Designing a minibinder against a bacterial HPt domain

The target is a bacterial HPt (histidine-containing phosphotransfer) domain-containing protein.

Target sequence: MTDRFRQERIKNYLLNQFNLPAEQIETMIPGFITSLADHLAKLEEAFHGGDLEKLGRAGHTIKGALLNLGLHECADLAYEIEKKGKKQQGDSELERLFVTLRDTLQPYLQ

Starting binder sequence: DRAVREVTQSFRDAMASDATSDELVDLARALMSVIMKLEARLRADPGGEDAGTIRRDIASLKAQLKTVMQVVAEKMAQ

The two are predicted to dock like this:
């Protein structure tokens, strides 16, 4: 039920933003969710591996995907992660940003 | 605009081939990204000299996106 509400939120965003047919959007939602999950997995891999340059690139990529789906608050978190990776700032704030992003996205990925 | 030309070329290539569902989803995301950037530029300067061109590009990219979404739906129905 909660997951349906969140996928419905993505659907309604895409309907309003791009004026697309609802059936076609519904068909593509699983692909968008799978792609988002892949981006998060790559972000997590870079975070745990300590490769801050890779983390910056992964942050940039997931930010774009999140904006496309209307998840603007999550995209702001991804942007902060991108900036920290590019500035080589592997600190406790980076960890908090990553954990917050992962936990916020979890309901959308189920 | 270089981003518009590049994504439009990717669209033409995908329509001319038997692109996979994964490739078409990636194209849809690319189209959405360019549309959103153009819409942001238009909002920042709605009376700019480029506003008419930006509006036409947005309309064209939205039509391309609609076609990609239709092709994905047809492939997944098989």
């Amino acid at each position: 039920m909660t997951d349906r509400f969140r996928q419905e939120r993505i659907k309604n965003y895409l309907l309003n933003q791009f004026n697309l047919p609802a059936e076609q959007i519904e068909t593509m939602i699983p692909g968008f969710i799978t792609s988002l999950a892949d981006h998060l997995a790559k972000l997590e891999e870079a975070f745990h591996g300590g490769d801050l340059e890779k983390l910056g690139r992964a942050g940039h990529t997931i930010k774009g995907a999140l904006l496309n789906l209307g998840l603007h608050e999550c995209a702001d978190l991804a942007y902060e992660i991108e900036k920290k990776g590019k500035k080589q700032q592997g600190d406790s704030e980076l960890e908090r940003l990553f954990v917050t992003l992962r936990d916020t996205l979890q309901p959308y990925l189920q | 605009d270089r981003a518009v030309r590049e994504v439009t070329q990717s669209f033409r290539d995908a329509m001319a081939s038997d692109a996979t569902s994964d490739e078409l989803v990636d194209l849809a995301r690319a189209l959405m990204s360019v549309i959103m950037k153009l819409e942001a530029r238009l909002r920042a300067d709605p009376g700019g000299e480029d506003a008419g061109t930006i509006r036409r590009d947005i309309a064209s990219l939205k039509a391309q996106l609609k076609t990609v979404m239709q092709v994905v739906a047809e492939k997944m129905a098989q």

The structures and binding effects described here are model predictions, and experiments might show something different.

Problem: The starting design is the first parent, and it cannot be placed on the target reliably enough to say what its residues touch. What does Met36Leu, in the binder's second helix, do?

Solution: The design scores above the start and becomes the parent. The binder now has a defined position, with Leu36 against the target's Gln17, Phe18 and Leu67. Leucine is hydrophobic like methionine but branched and less flexible, which may help it settle on this largely nonpolar patch.

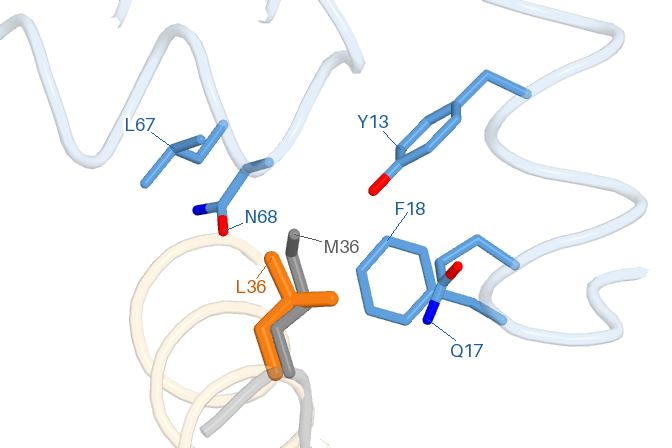
Met36Leu, with the old side chain in gray, the new one in orange, and target residues Tyr13, Gln17, Phe18, Leu67 and Asn68 in blue. Only one of the repeated predictions is pictured each time, with dashes for its possible hydrogen bonds; the discussion ignores those that don't recur across predictions.

Problem: One turn earlier in the same helix, the binder's Met32 lies against the target's Phe18, Phe32 and Asn68. How does Met32Trp fare?

Solution: It scores far below the parent, and the model can no longer place the binder with confidence. Methionine can bend to fit beside two aromatic rings, whereas the broad, rigid ring system of tryptophan probably needs more room than the site offers.

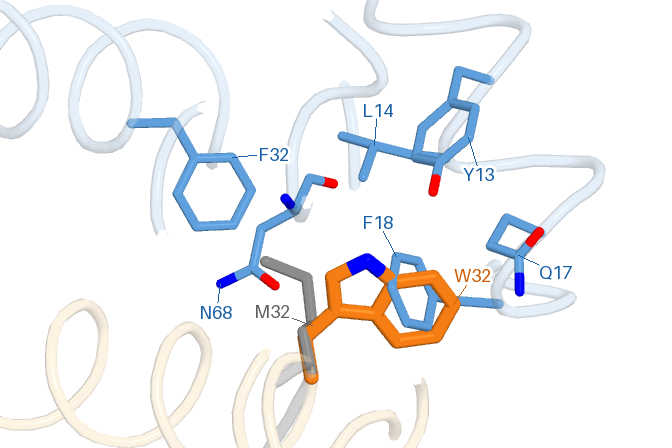
Met32Trp overlaid on the parent's pose, near target residues including Phe18, Phe32 and Asn68.

Problem: Gln70, in the binder's third helix, only grazes the target's Gln24. What is the effect of Gln70Asn?

Solution: This design is expected to be a weaker binder, and its position on the target becomes uncertain. Asparagine keeps the amide on a side chain one carbon shorter. So faint a contact hardly explains the loss, but asparagine's lower tendency to form helices may contribute.

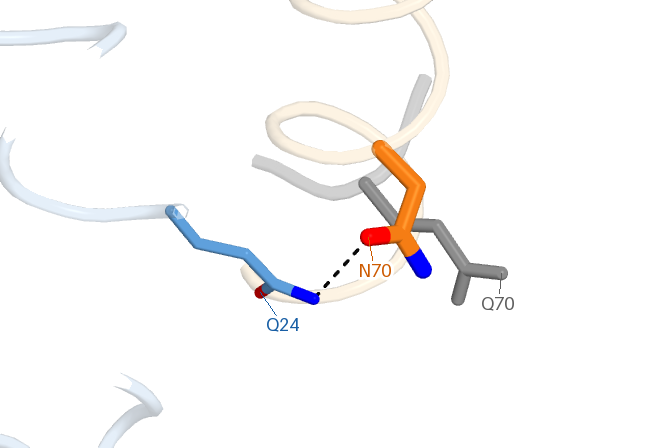
Gln70Asn beside the target's Gln24.

Problem: The binder's Met32 is still in place against the target's Phe18, Phe32 and Asn68. What happens with Met32Pro?

Solution: The design falls far below the parent and has no dependable binding arrangement. Proline lacks the backbone NH that a helix uses for hydrogen bonding, and its small ring has little of methionine's reach. It likely both distorts the helix and leaves the aromatic patch uncovered.

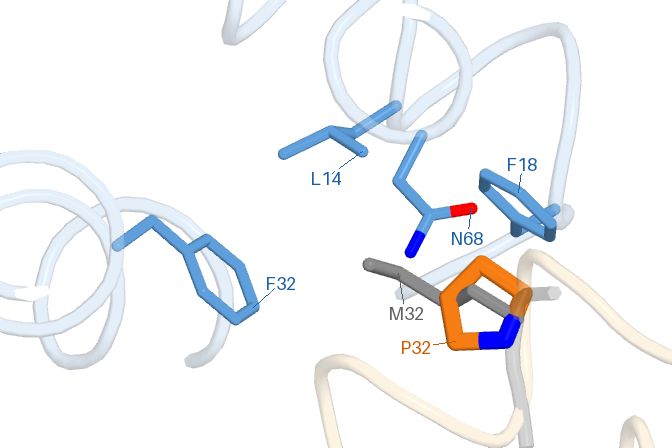
Met32Pro overlaid on the parent's pose, with target residues Leu14, Phe18, Phe32 and Asn68.

Problem: Gln70Tyr puts an aromatic ring where the binder's glutamine brushes the target's Gln24. How does it compare with the parent?

Solution: It scores below the parent, with no clear docking position, so Gln70 stays. Both a shorter amide and a larger ring lose here, and the contacts do not say why. One possibility is that glutamine supports the helix better than either replacement.

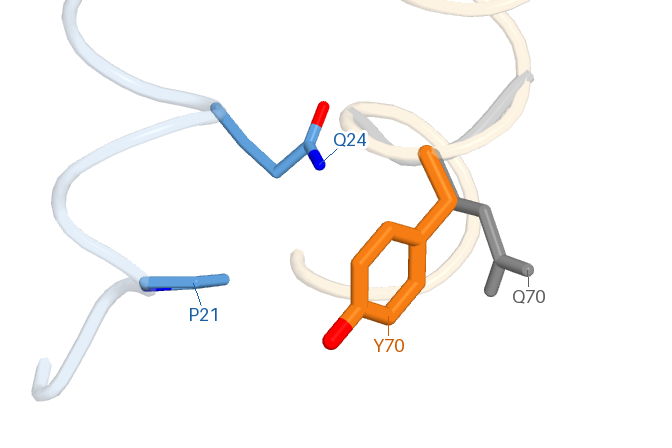
Gln70Tyr near the target's Pro21 and Gln24.

Problem: Ala28, in the binder's second helix, makes light contact with the target's Met28 and Phe32. What does Ala28Val change?

Solution: A weaker binder is expected, and the modelled complex is too uncertain to give new contacts. Valine branches right next to the backbone and suits helices less well than alanine does. Its added bulk may also prevent a close approach to the target.

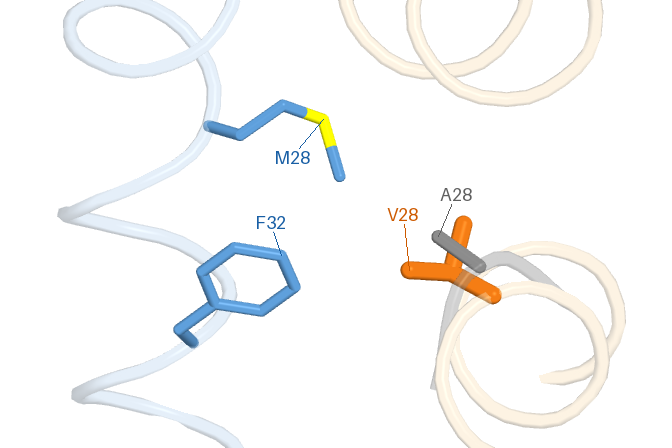
Ala28Val with the target's Met28 and Phe32.

Problem: On the third helix, the binder's Ala73 just reaches the target's Thr27. Where does Ala73Leu rank?

Solution: It ranks far below the parent, and the binder loses its defined placement. Leucine is comfortable in helices, so crowding is the likelier cause. A light contact from alanine can mean that there is only room for a methyl group.

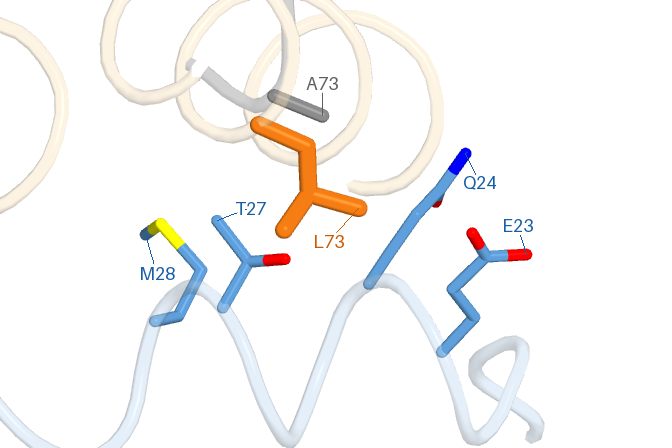
Ala73Leu overlaid on the parent's pose, with target residues Glu23, Gln24, Thr27 and Met28.

Problem: Met69, also on the binder's third helix, nestles among the target's Leu20, Gln24, Ile25 and Met28. What follows from Met69Arg?

Solution: The design is expected to be a much weaker binder, and no reliable complex emerges. Arginine is long and flexible, but it ends in a charged group. Removing that charge from water is probably too costly in a mostly hydrophobic pocket.

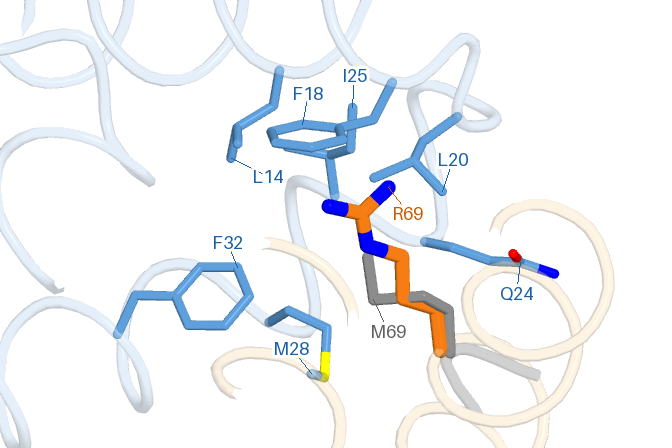
Met69Arg overlaid on the parent's pose, among target residues including Leu20, Gln24, Ile25 and Met28.

Problem: Near the end of the third helix, the binder's Met76 rests on the target's Thr27. What does Met76Leu do?

Solution: It scores about level with the parent and is not carried forward. Leu76 only skims Thr27, and the binder's Leu36 loses its contact with the target's Leu67. Neither change registers in the outcome, which suggests that close packing at these two spots contributes little.

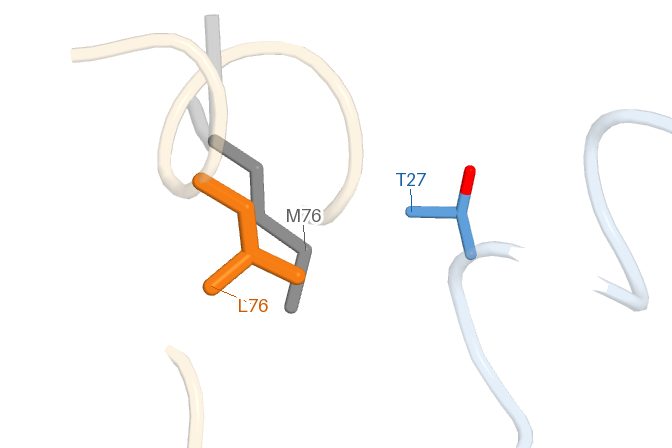
Met76Leu next to the target's Thr27.

Problem: One turn back along that helix, the binder's Val72 sits against the target's Met28. How does Val72His fare?

Solution: This design scores far above the parent and takes its place. His72 contacts both Thr27 and Met28 of the target. Elsewhere, the binder's Ala28 closes up against the target's Met28, while its Leu36 loses touch with the target's Leu67. The flat, partly polar histidine ring reaches farther than valine and plausibly suits a surface where a hydroxyl group lies beside a hydrophobic side chain.

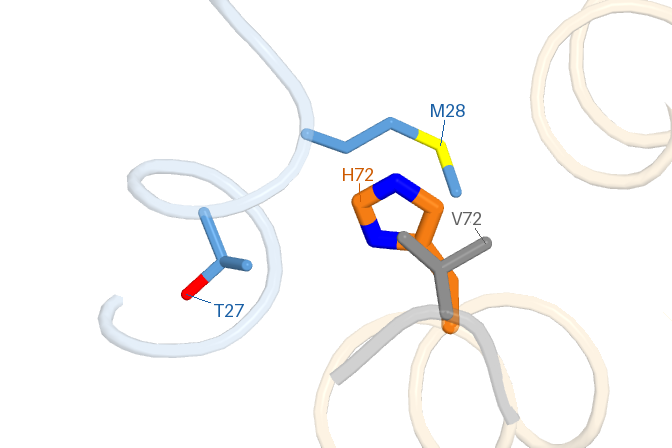
Val72His with the target's Thr27 and Met28.

Problem: In the parent, now carrying Leu36 and His72, Met69 still contacts the target's Leu20, Gln24, Ile25 and Met28. What is the effect of Met69Phe?

Solution: It is expected to be a stronger binder, and the substitution is kept. Phe69 retains those partners and also reaches the target's Phe32, although the binder's Ala28 no longer presses on the target's Met28. Together with the arginine result, this suggests a pocket that welcomes a large side chain provided it is nonpolar.

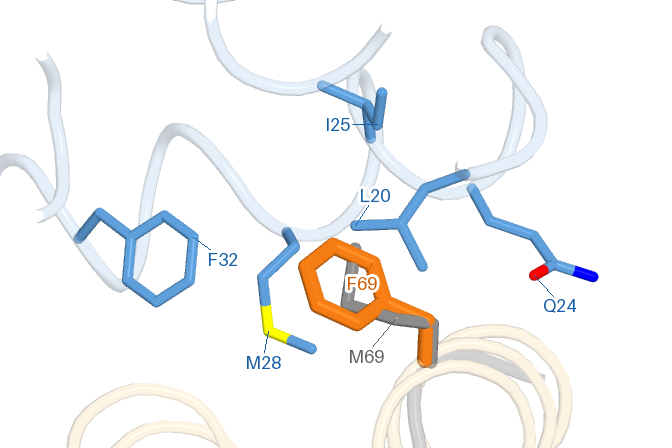
Met69Phe among the target's Leu20, Gln24, Ile25, Met28 and Phe32.

Problem: Leu65, in the binder's third helix, leans on the target's Phe18 and Leu20. How does Leu65Ile compare?

Solution: The design scores below the parent, so Leu65 remains. Ile65 loses Phe18 and only brushes Leu20. The binder's Leu36 gains a contact with the target's Asn68, but the backbone of its Ser33 loses a hydrogen bond to that same residue. Isoleucine has the same atoms as leucine with the branch nearer the backbone, and that shape appears to fit less well and to shift the neighboring helix.

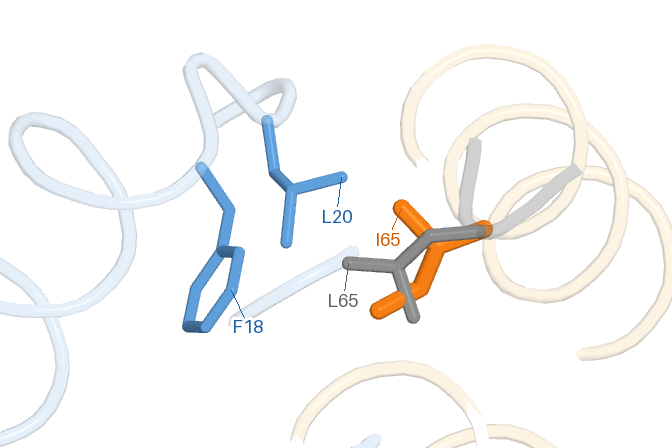
Leu65Ile beside the target's Phe18 and Leu20.

Problem: Arg29, in the binder's second helix, forms a hydrogen bond through its backbone to the target's Asn68. What happens with Arg29Met?

Solution: The result scores above the parent and replaces it. Met29 keeps the backbone hydrogen bond, and its side chain lies against the target's Phe32, Ala65 and Asn68. An uncharged, flexible chain can probably settle on this partly hydrophobic surface more easily than arginine, whose charge prefers water.

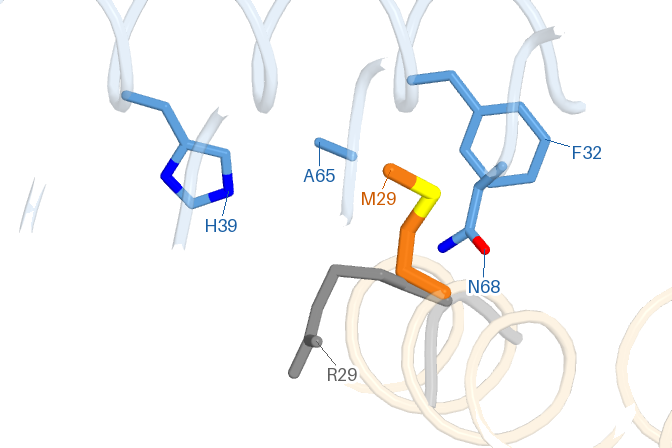
Arg29Met with the target's Phe32, His39, Ala65 and Asn68.

Problem: Farther along the second helix, the binder's Glu39 makes a hydrogen bond with the target's Gln17. Where does Glu39Ile rank?

Solution: Predicted binding is essentially unchanged, and the parent keeps Glu39. Isoleucine cannot form the side-chain hydrogen bond and makes only glancing contact with Gln17. The bond seems to be worth little, perhaps because water can satisfy the same groups.

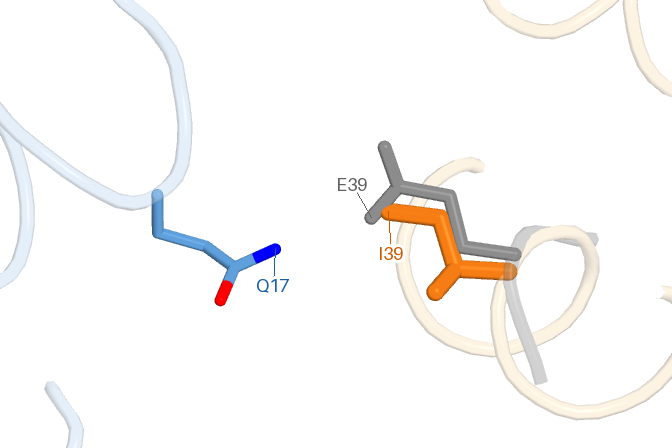
Glu39Ile near the target's Gln17.

Problem: Glu39Lys reverses the charge of that same binder residue, the hydrogen-bond partner of the target's Gln17. What does it do?

Solution: It scores about the same as the parent and is not adopted. Lys39 forms hydrogen bonds to both the side chain and the backbone of Gln17. With negative, positive and nonpolar residues all faring alike, this position appears to have little influence.

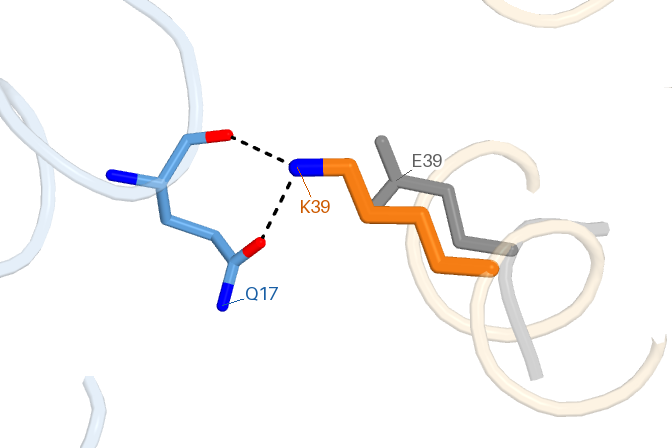
Glu39Lys beside the target's Gln17.

Problem: The binder's Met29 contacts the target's Phe32, Ala65 and Asn68, with its backbone hydrogen-bonded to Asn68. How does Met29Gln fare?

Solution: The two designs roughly tie, and Met29 stays. Gln29 keeps the Phe32 contact and the backbone bond, and trades packing against Ala65 and Asn68 for a hydrogen bond to the target's Ser35. The exchange seems even. Both residues are uncharged and reach Phe32, which may be what separates them from arginine.

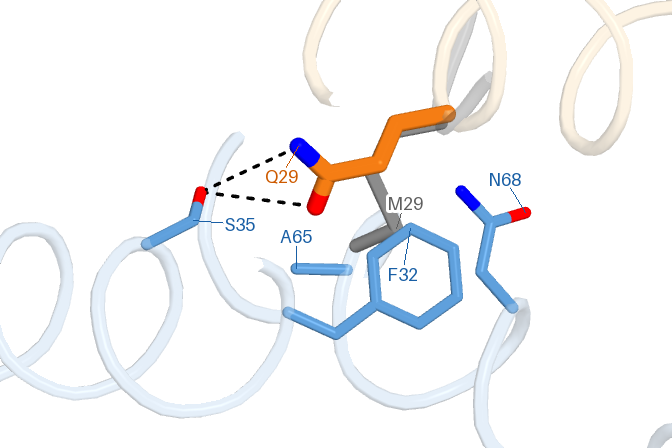
Met29Gln with the target's Phe32, Ser35, Ala65 and Asn68.

The best design of the series is Arg29Met + Met36Leu + Met69Phe + Val72His. It scores far above the start, and its interface is predicted with confidence.

Final binder sequence: DRAVREVTQSFRDAMASDATSDELVDLAMALMSVILKLEARLRADPGGEDAGTIRRDIASLKAQLKTVFQVHAEKMAQ

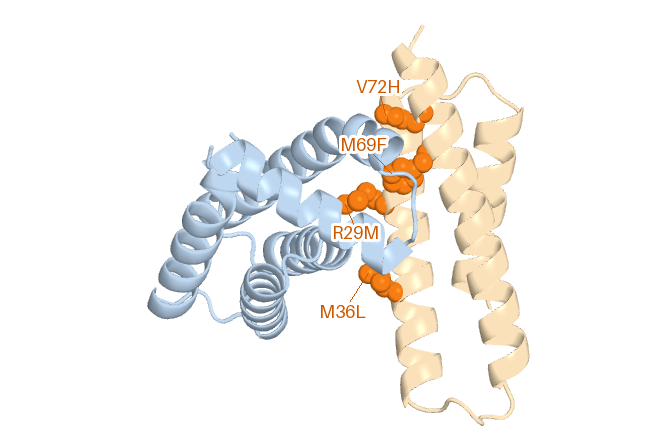
The whole final complex, with the target in pale blue, the binder in pale orange, and the side chains that differ from the start as orange spheres.

The predictions favor a binder that lays two helices over the target's hydrophobic surface around Phe18, Leu20, Met28 and Phe32. On the binder's second helix, they favor flexible methionine at 32, leucine at 36, and an uncharged side chain of moderate length, methionine or glutamine, at 29. Backbone hydrogen bonds from binder positions 29 and 33 tie this helix to the target's Asn68. On the third helix, they favor leucine at 65, a large nonpolar residue such as phenylalanine at 69, and histidine at 72 to span the target's Thr27 and Met28. The binder's Val25, Ile35 and Lys66 also make contacts but are not varied here, while positions 39 and 76 tolerate the substitutions tried.

The same predictions argue against tryptophan or proline at binder position 32, arginine at 29 and especially at 69, and isoleucine at 65. They also suggest caution with residues that make only light contact: positions 28 and 73 do better as alanine than with the larger side chains tried, and position 70 does better as glutamine than as asparagine or tyrosine.